Side-chain substitutions in a minibinder against a bacterial HIT domain-containing protein

The starting design was an 87-residue minibinder of four helices, modelled against a bacterial HIT domain-containing protein.

Target sequence: MKLGKFLFSMAKTPIGDYIVGTTFESLSGALPVKRVYENDIVIAFWHPKPFWEQHVLIVPKKKIKNVVSLQDSDMVYVNEVFKAVKIIVEQLNWKEYTLLVNGGDRQEVNQMHFHLCTGKELN

Starting design: SKRKFEVLEMILEQMLKNVKGSSVKDVPGISQEDFDKLKAEHIKNLEYFIKQVRNGKISEEEADDFFDIFIDINGGKAKILFILLLN

Modelled complex:
Amino acid sequence: MKLGKFLFSMAKTPIGDYIVGTTFESLSGALPVKRVYENDIVIAFWHPKPFWEQHVLIVPKKKIKNVVSLQDSDMVYVNEVFKAVKIIVEQLNWKEYTLLVNGGDRQEVNQMHFHLCTGKELN
Amino acid sequence: SKRKFEVLEMILEQMLKNVKGSSVKDVPGISQEDFDKLKAEHIKNLEYFIKQVRNGKISEEEADDFFDIFIDINGGKAKILFILLLN
Repeated sequence: MKLGKFLFSMAKTPIGDYIVGTTFESLSGALPVKRVYENDIVIAFWHPKPFWEQHVLIVPKKKIKNVVSLQDSDMVYVNEVFKAVKIIVEQLNWKEYTLLVNGGDRQEVNQMHFHLCTGKELN
Repeated sequence: SKRKFEVLEMILEQMLKNVKGSSVKDVPGISQEDFDKLKAEHIKNLEYFIKQVRNGKISEEEADDFFDIFIDINGGKAKILFILLLN
């Protein structure tokens, strides 16, 4: 039995359903995020371990795997990301910024998300 | 990448910890006998998969599939968690 099928079948049992939910709560409780902007379509929040002096993540509220898998019906989510970028940059009065999205082997999560950054790269 | 397998192992170990710490009171509508059987079965399977991860027997595709399913079960907040853990 493959790992994914195991998780799916376990989650259907009363114990497994409880365990999957409590595991998510256990892991997420240590990583509270601070919202910068949110509407029904996108959420933006400060990265808790930033790579730039100011580092915002912007995530569509729909499962969209990556840029190259976008369908025409998904473009409303991309539109709202760019609107969020405009709002955030203006509200924070950023004089310079980078918006980037990783794809292919650079993307480690199967959810399209954007990095909106300013200042020097940290390290 | 190696980070995926570190995150996968961390999730499975947390599941194992939570299963081991669970009691029949956590799950309404189940007999103690049925609870004990399911708990033992889940512990056995979790220990097996943790060993498979540690021994390099889990492919990146299987790890990605696990993450997709875990996210789907837990909803949109799980997306944020995985972005933070893997980035």

All structures and outcomes were computed rather than measured, with each effect resting on how a structure prediction model rated the interface.

The binder's first three helices gathered around the target's hydrophobic N-terminal helical region, including target Leu3, Phe6, Leu7, Ile15, Ile19, Phe24 and Leu27. Helix 4 lay across the target's strands, near target Phe45, Val59 and His113, and reached the loop carrying target Glu108 and Val109. The interface was mostly nonpolar, with scattered hydrogen bonds and salt bridges from binder Asp68 and Asp72 to target Lys63. Each new design was made from, and compared with, the best one so far, called the working design.

1. N87T replaced the binder's C-terminal asparagine, which hydrogen-bonded to target His113. Scoring N87T suggested essentially unchanged binding to the target. Thr87 rested against His113 and hydrogen-bonded to target His47 instead, so one polar contact may have compensated for another. The starting design remained the working design.

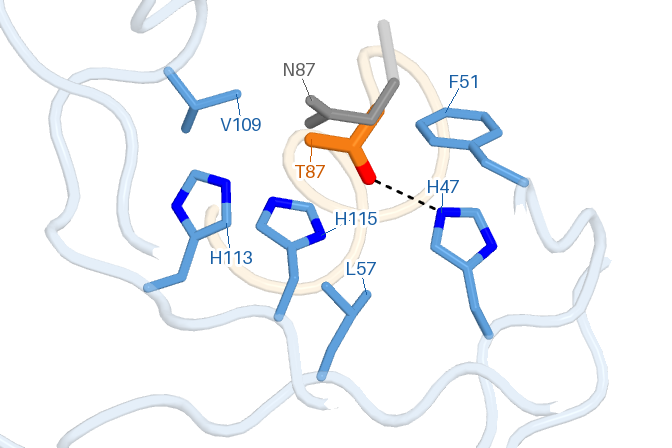
N87T is shown near target His47, His113 and His115, with the old side chain gray, the new one orange and target residues blue. The close-ups each come from a single predicted structure, whose polar contacts are dashed; the text counts only contacts that most of the models share.

2. F49Y+F82K altered binder Phe49, which lay in helix 2 against target Lys2, Leu3 and Phe6, and binder Phe82, which met target Val109 from helix 4. Introducing the pair decreased predicted affinity, and it was set aside. Tyr49 hydrogen-bonded to the backbone of target Met1, while Lys82 found no stable partner. Losing the nonpolar contact with Val109 was a plausible cause, although the substitutions were not separated.

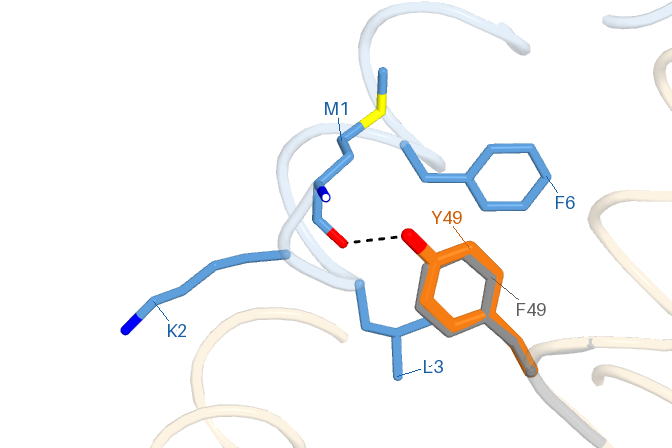
F49Y is shown beside target Met1, Lys2, Leu3 and Phe6, with the old binder superimposed on the new pose.

3. F82V+L84A shortened two side chains in binder helix 4, where Phe82 touched target Val109 and Leu84 touched target Phe45 and Pro48. Predicted binding after the change was stronger. Val82 only grazed Val109, Ala84 kept Pro48, and binder Lys79 gained a hydrogen bond to target Gln111. Less bulk may have let the helix settle more favorably, though neither substitution could be credited alone. Both entered the working design.

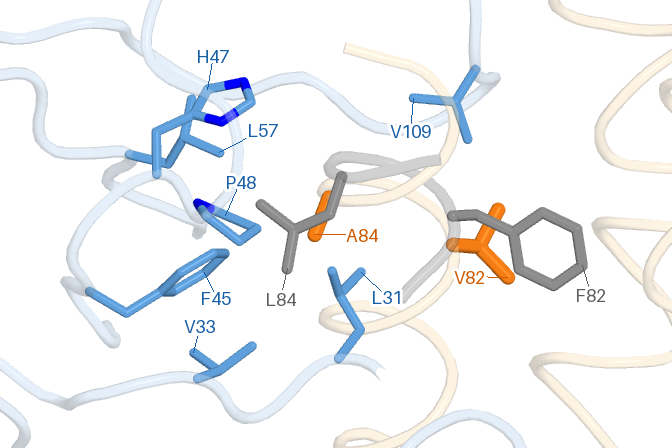
F82V+L84A is shown with target Phe45, Pro48 and Val109.

4. K79L+I83Y also fell in helix 4. Binder Lys79 lay along target Val59 and hydrogen-bonded to target Gln111 and the Pro60 backbone, while binder Ile83 sat among target Val59, Val109, Gln111 and His113. When introduced, the pair impaired modelled binding and was not kept. Leu79 could not form those hydrogen bonds, and Tyr83 faced target His47 and Leu57 instead. Either the lost polar contacts or a poorly accommodated ring could have been responsible.

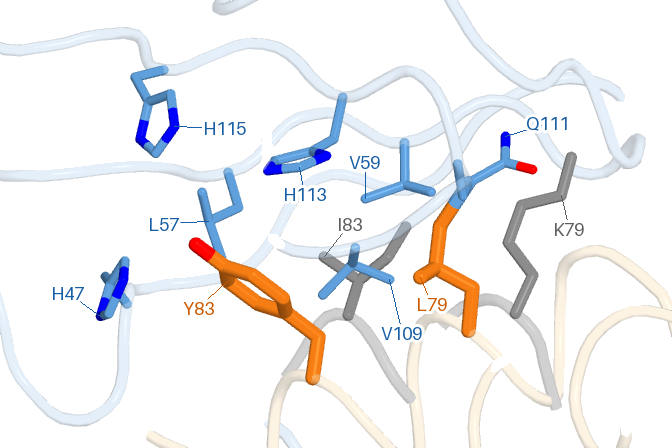
K79L+I83Y is shown with target His47, Leu57, Val59 and Gln111.

5. D64E lengthened an acidic residue in binder helix 3 that only brushed target Glu108 and Asn110. Scoring D64E suggested much the same binding, and it was not adopted. Glu64 remained equally peripheral, which probably explained why the extra methylene group mattered little.

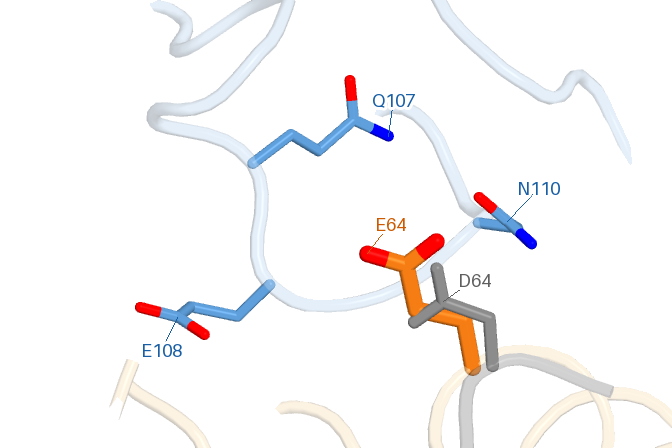
D64E is shown near target Gln107, Glu108 and Asn110.

6. L46I exchanged a leucine in binder helix 2, next to target Phe6, for its isomer. Introducing L46I left predicted affinity about unchanged. Ile46 kept Phe6 and also reached target Met10, while binder Met15 traded target Leu7 for Met10. The nonpolar contacts seemed to have been redistributed without net benefit, and Leu46 was retained.

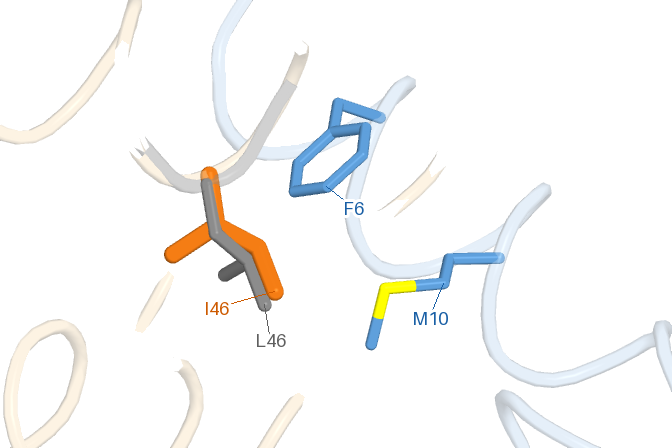
L46I is shown with target Phe6 and Met10.

7. I69V trimmed a residue of binder helix 3 that lay against target Gly4, Leu7 and Phe8. Computed binding after I69V was about the same, so Ile69 stayed. Valine lost Gly4 but held Leu7 and Phe8, suggesting that the glycine contact contributed little.

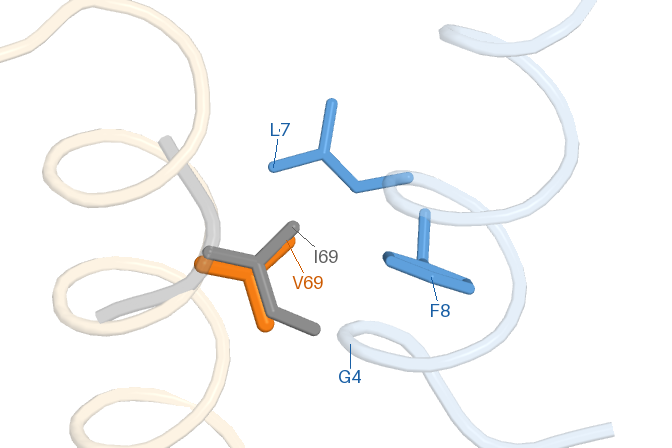
I69V is shown with target Gly4, Leu7 and Phe8.

8. N45H placed an imidazole ring in binder helix 2, where asparagine had touched target Phe6. When introduced, it had no clear effect on predicted binding and was not carried forward. His45 met the same phenylalanine, apparently gaining nothing from its aromatic character.

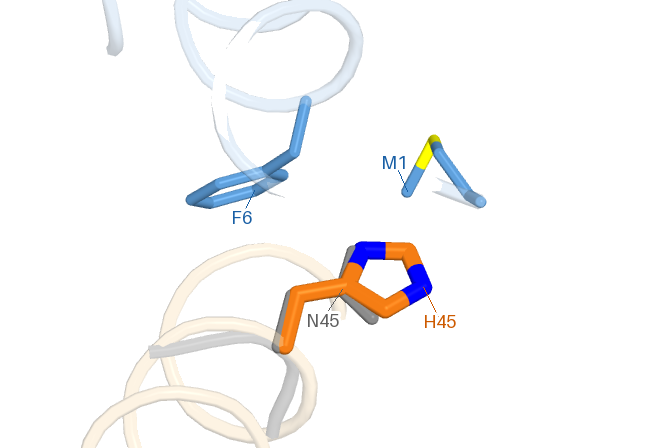
N45H is shown beside target Met1 and Phe6.

9. V27L enlarged a residue in the loop after binder helix 1 that contacted target Pro14, Ile15 and Tyr18. Scoring V27L suggested no real change in binding. Leu27 reached the same partners, so this patch appeared to accept either aliphatic side chain. The working design kept Val27.

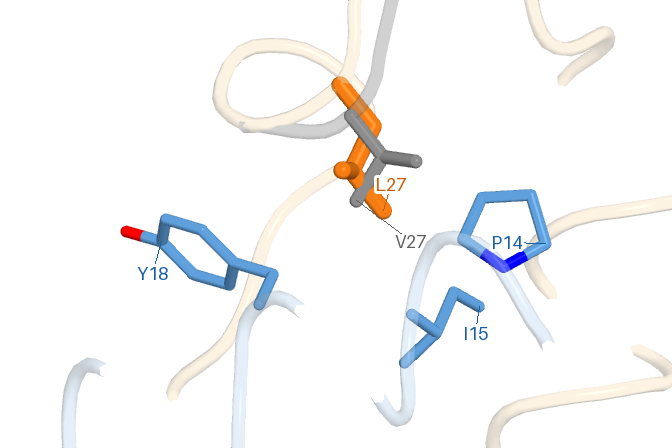
V27L is shown with target Pro14, Ile15 and Tyr18.

10. I80M+L81N changed neighbors in binder helix 4. Ile80 sat against target Val33, Ile43 and Phe45, and Leu81 against target Phe24, Leu27 and Leu31. Introducing the pair lowered expected affinity, and it was dropped. Met80 preserved its partners, but Asn81 exchanged its hydrophobic contacts for a hydrogen bond to target Ser28, and binder Met10 and Gln14 also lost target Leu27. Placing an amide in this nonpolar cluster was the likelier cause, though it was not tested alone.

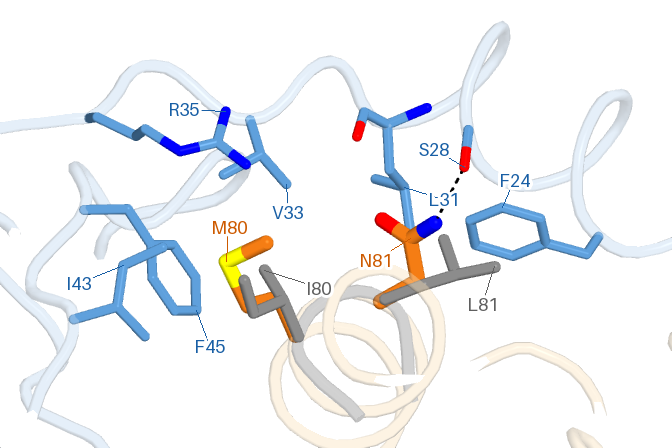
I80M+L81N is shown with target Phe24, Ser28, Leu31, Val33 and Phe45.

11. I11V+A84E shortened binder Ile11, which met target Leu27 from helix 1, and put a charge at binder Ala84, beside target Pro48. Predicted binding afterwards was weaker, and neither was kept. Both new residues held those contacts, but binder Asn87 no longer nestled against target His113 and His115, and binder Glu60 approached the like-charged target Glu108. A carboxylate in the largely nonpolar surroundings of Pro48 may have been costly, although I11V could have contributed.

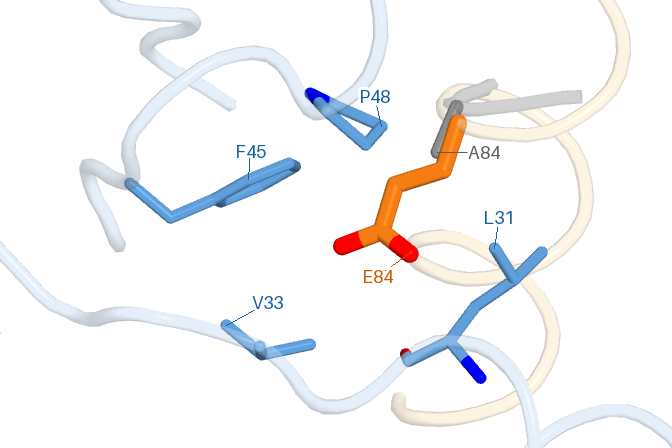
A84E is shown with target Leu31, Val33, Phe45 and Pro48.

12. V19A+L86I altered binder Val19, which touched target Ile19 from helix 1, and binder Leu86, which touched target Glu108 and Val109 from helix 4. When introduced, the pair improved predicted binding and joined the working design. Both positions kept their partners. Elsewhere, binder Lys4 gained a hydrogen bond to the target Glu108 backbone, binder Asn18 gained one to target Thr22, and binder Ser22 met target Tyr18. A subtle reseating of helix 1 may have helped, but it could not be assigned to either substitution.

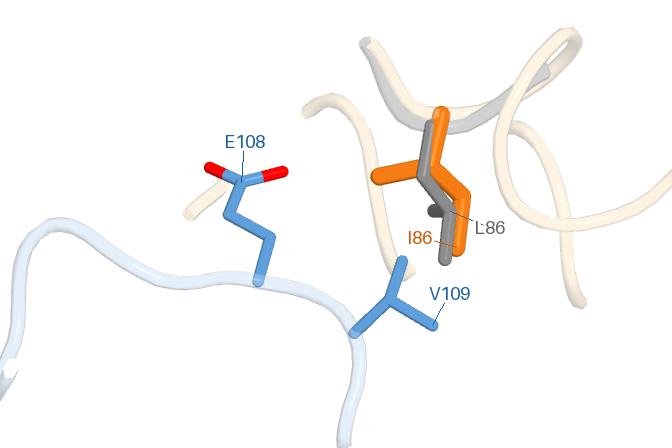
L86I is shown against target Glu108 and Val109.

13. H42Y+N45E lay in binder helix 2. His42 contacted target Met10, Ile15 and Ile19 and hydrogen-bonded to target Thr13, while Asn45 touched target Phe6. Introducing the pair left modelled affinity roughly where it was, and it was not adopted. Tyr42 preserved the Thr13 bond and extended to Phe6, which Glu45 also touched. Tyrosine apparently reproduced histidine's combination of a ring and a polar group.

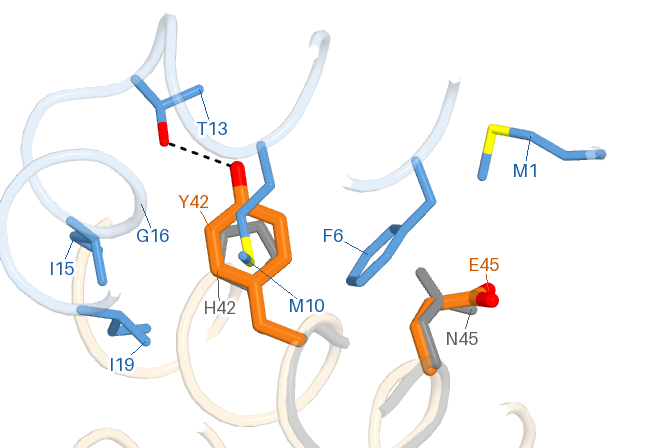
H42Y+N45E is shown with target Phe6, Met10, Thr13, Ile15 and Ile19.

14. V27E+I86L placed an acid at binder Val27, against target Pro14, Ile15 and Tyr18, and restored leucine at binder position 86, against target Glu108 and Val109. Scoring the pair suggested poorer binding, so the working design stood. Glu27 lost Tyr18, binder Lys4 lost its bond to the Glu108 backbone, and binder Ile83 lost Val109. Charge on a hydrophobic patch, the reversal of L86I, or both could have accounted for this.

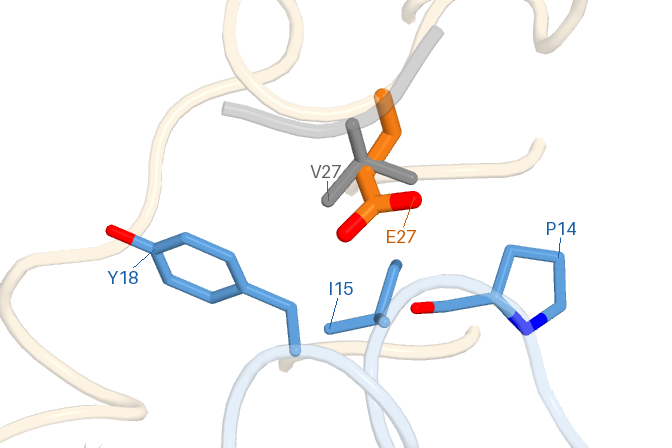
V27E is shown with target Pro14, Ile15 and Tyr18.

15. K4R+A84L replaced binder Lys4, which lay along target Glu108 and bonded to its backbone, and returned binder Ala84, beside target Pro48, to leucine. Predicted binding after this change was far weaker, and it was discarded. Arg4 kept the backbone bond. Leu84 added target Leu31 and Phe45, but binder Leu81 lost Leu31 and the backbone of binder Asn87 lost a hydrogen bond to target His47. The larger residue may have wedged helix 4 out of position, consistent with design 3, though a cost from K4R was not excluded.

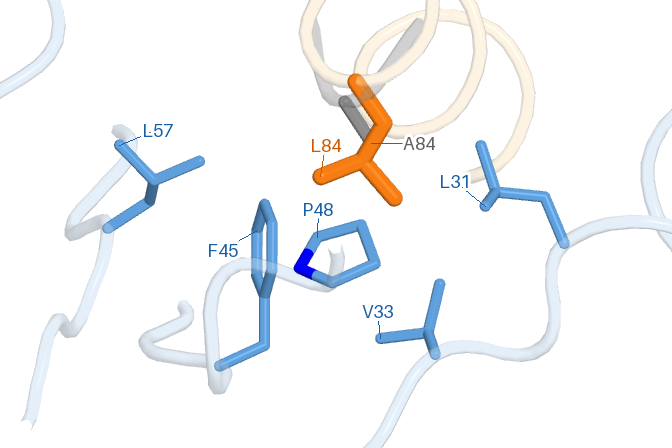
A84L is shown with target Leu31, Phe45, Pro48 and Leu57.

16. D65S removed a charge from binder helix 3 at a position in only glancing contact with target Gly4. When introduced, it had no appreciable effect on computed binding. Ser65 was just as marginal, implying that the charge did little for the interface, and Asp65 was retained.

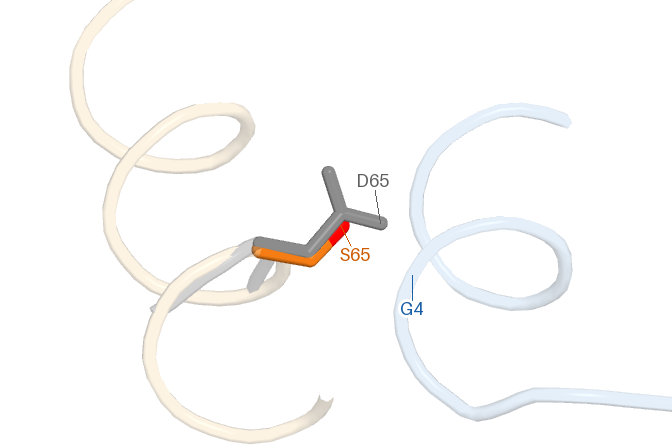
D65S is shown near target Gly4.

17. N87S shortened the binder's terminal asparagine, which now lay against target His113 and His115, hydrogen-bonded to His113, and bonded through its backbone to target His47. Scoring N87S suggested better binding, and it entered the working design. Ser87 kept the hydrogen bonds while giving up the close packing against the histidines. A smaller polar residue may have fitted this site with less crowding. The branched threonine of design 1 had brought no gain, albeit in a different background.

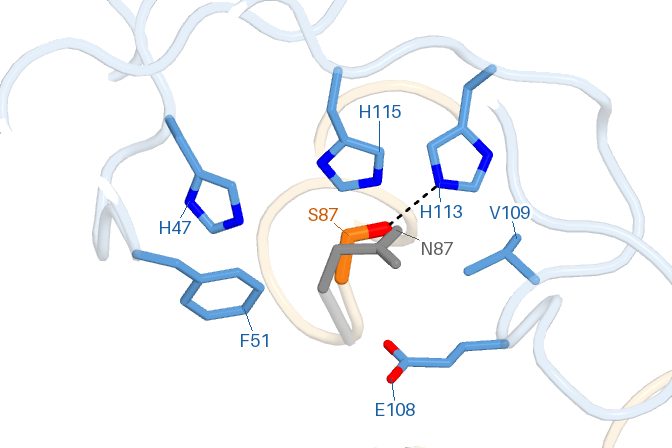
N87S is shown with target His47, His113 and His115.

18. H42R+L46V changed binder His42, which sat among target Met10, Thr13, Ile15 and Ile19, and binder Leu46, next to target Phe6. Introducing the pair left predicted affinity about unchanged, and it was not kept. Val46 still met Phe6, whereas Arg42 lost Ile15 and the Thr13 hydrogen bond. Binder Asn18 gained a bond to target Ser26, but the contacts did not clearly explain why the losses were tolerated.

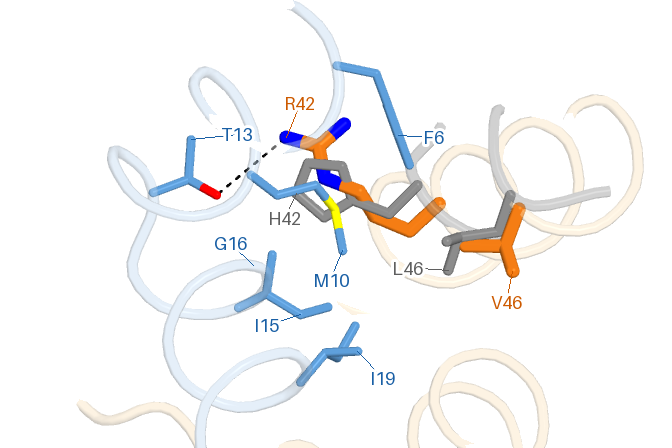
H42R+L46V is shown with target Phe6, Met10, Thr13, Ile15 and Ile19.

19. F66V+L85Y reduced binder Phe66, which met target Leu3 and Leu7 from helix 3, and enlarged binder Leu85, which met target Leu31 from helix 4. Modelled binding afterwards was weaker, and the pair was rejected. Both positions kept their partners, and Tyr85 hydrogen-bonded to the backbone of target Leu27. However, binder Ile11 lost Leu27, binder Ile69 lost Leu7, and binder Asn18 lost its bond to target Thr23. Either change in size could have loosened the neighboring packing.

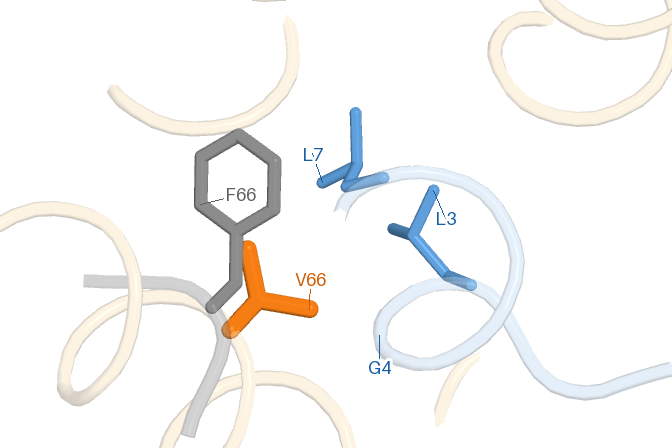
F66V is shown with target Leu3, Gly4 and Leu7.

The best design overall was design 17, which carried V19A+F82V+L84A+L86I+N87S. It was predicted to bind far better than the starting design, and its interface was modelled with confidence.

Final design: SKRKFEVLEMILEQMLKNAKGSSVKDVPGISQEDFDKLKAEHIKNLEYFIKQVRNGKISEEEADDFFDIFIDINGGKAKILVIALIS

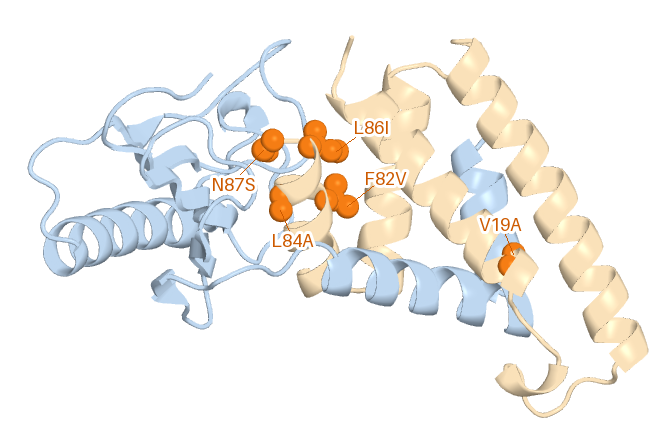
The final complex is shown with the target pale blue, the binder pale orange and the side chains that differ from the start as orange spheres.

Taken together, the predictions favored a broad hydrophobic surface around the target's N-terminal helices, supplied by binder Ile11, Met15, Val27, Phe49, Phe66, Ile69 and Phe70 and supported by hydrogen bonds from binder Asn18. Binder positions 42, 45, 46, 64, 65 and 69 tolerated the alternatives tried without benefit. Every predicted gain involved helix 4 or the terminal residue beyond it. There the favored binder had aliphatic side chains at 80, 81, 83 and 85, valine at 82, a small alanine at 84 facing target Pro48, and isoleucine at 86, which arrived together with alanine at 19. Polar anchors flanked this stretch, with binder Lys79 bonding to target Pro60 and Gln111, and a compact Ser87 to target His47 and His113.

The predictions disfavored designs with charge at binder positions 27, 82 or 84, an amide at 81, added bulk at 83, 84 or 85, or loss of Lys79 or Phe66. Each of these was tested alongside another substitution, so the individual cautions remained inferences. Overall, the models favored a snug, largely nonpolar helix 4 with its hydrogen bonds intact over one that added contacts at the expense of its neighbors' packing.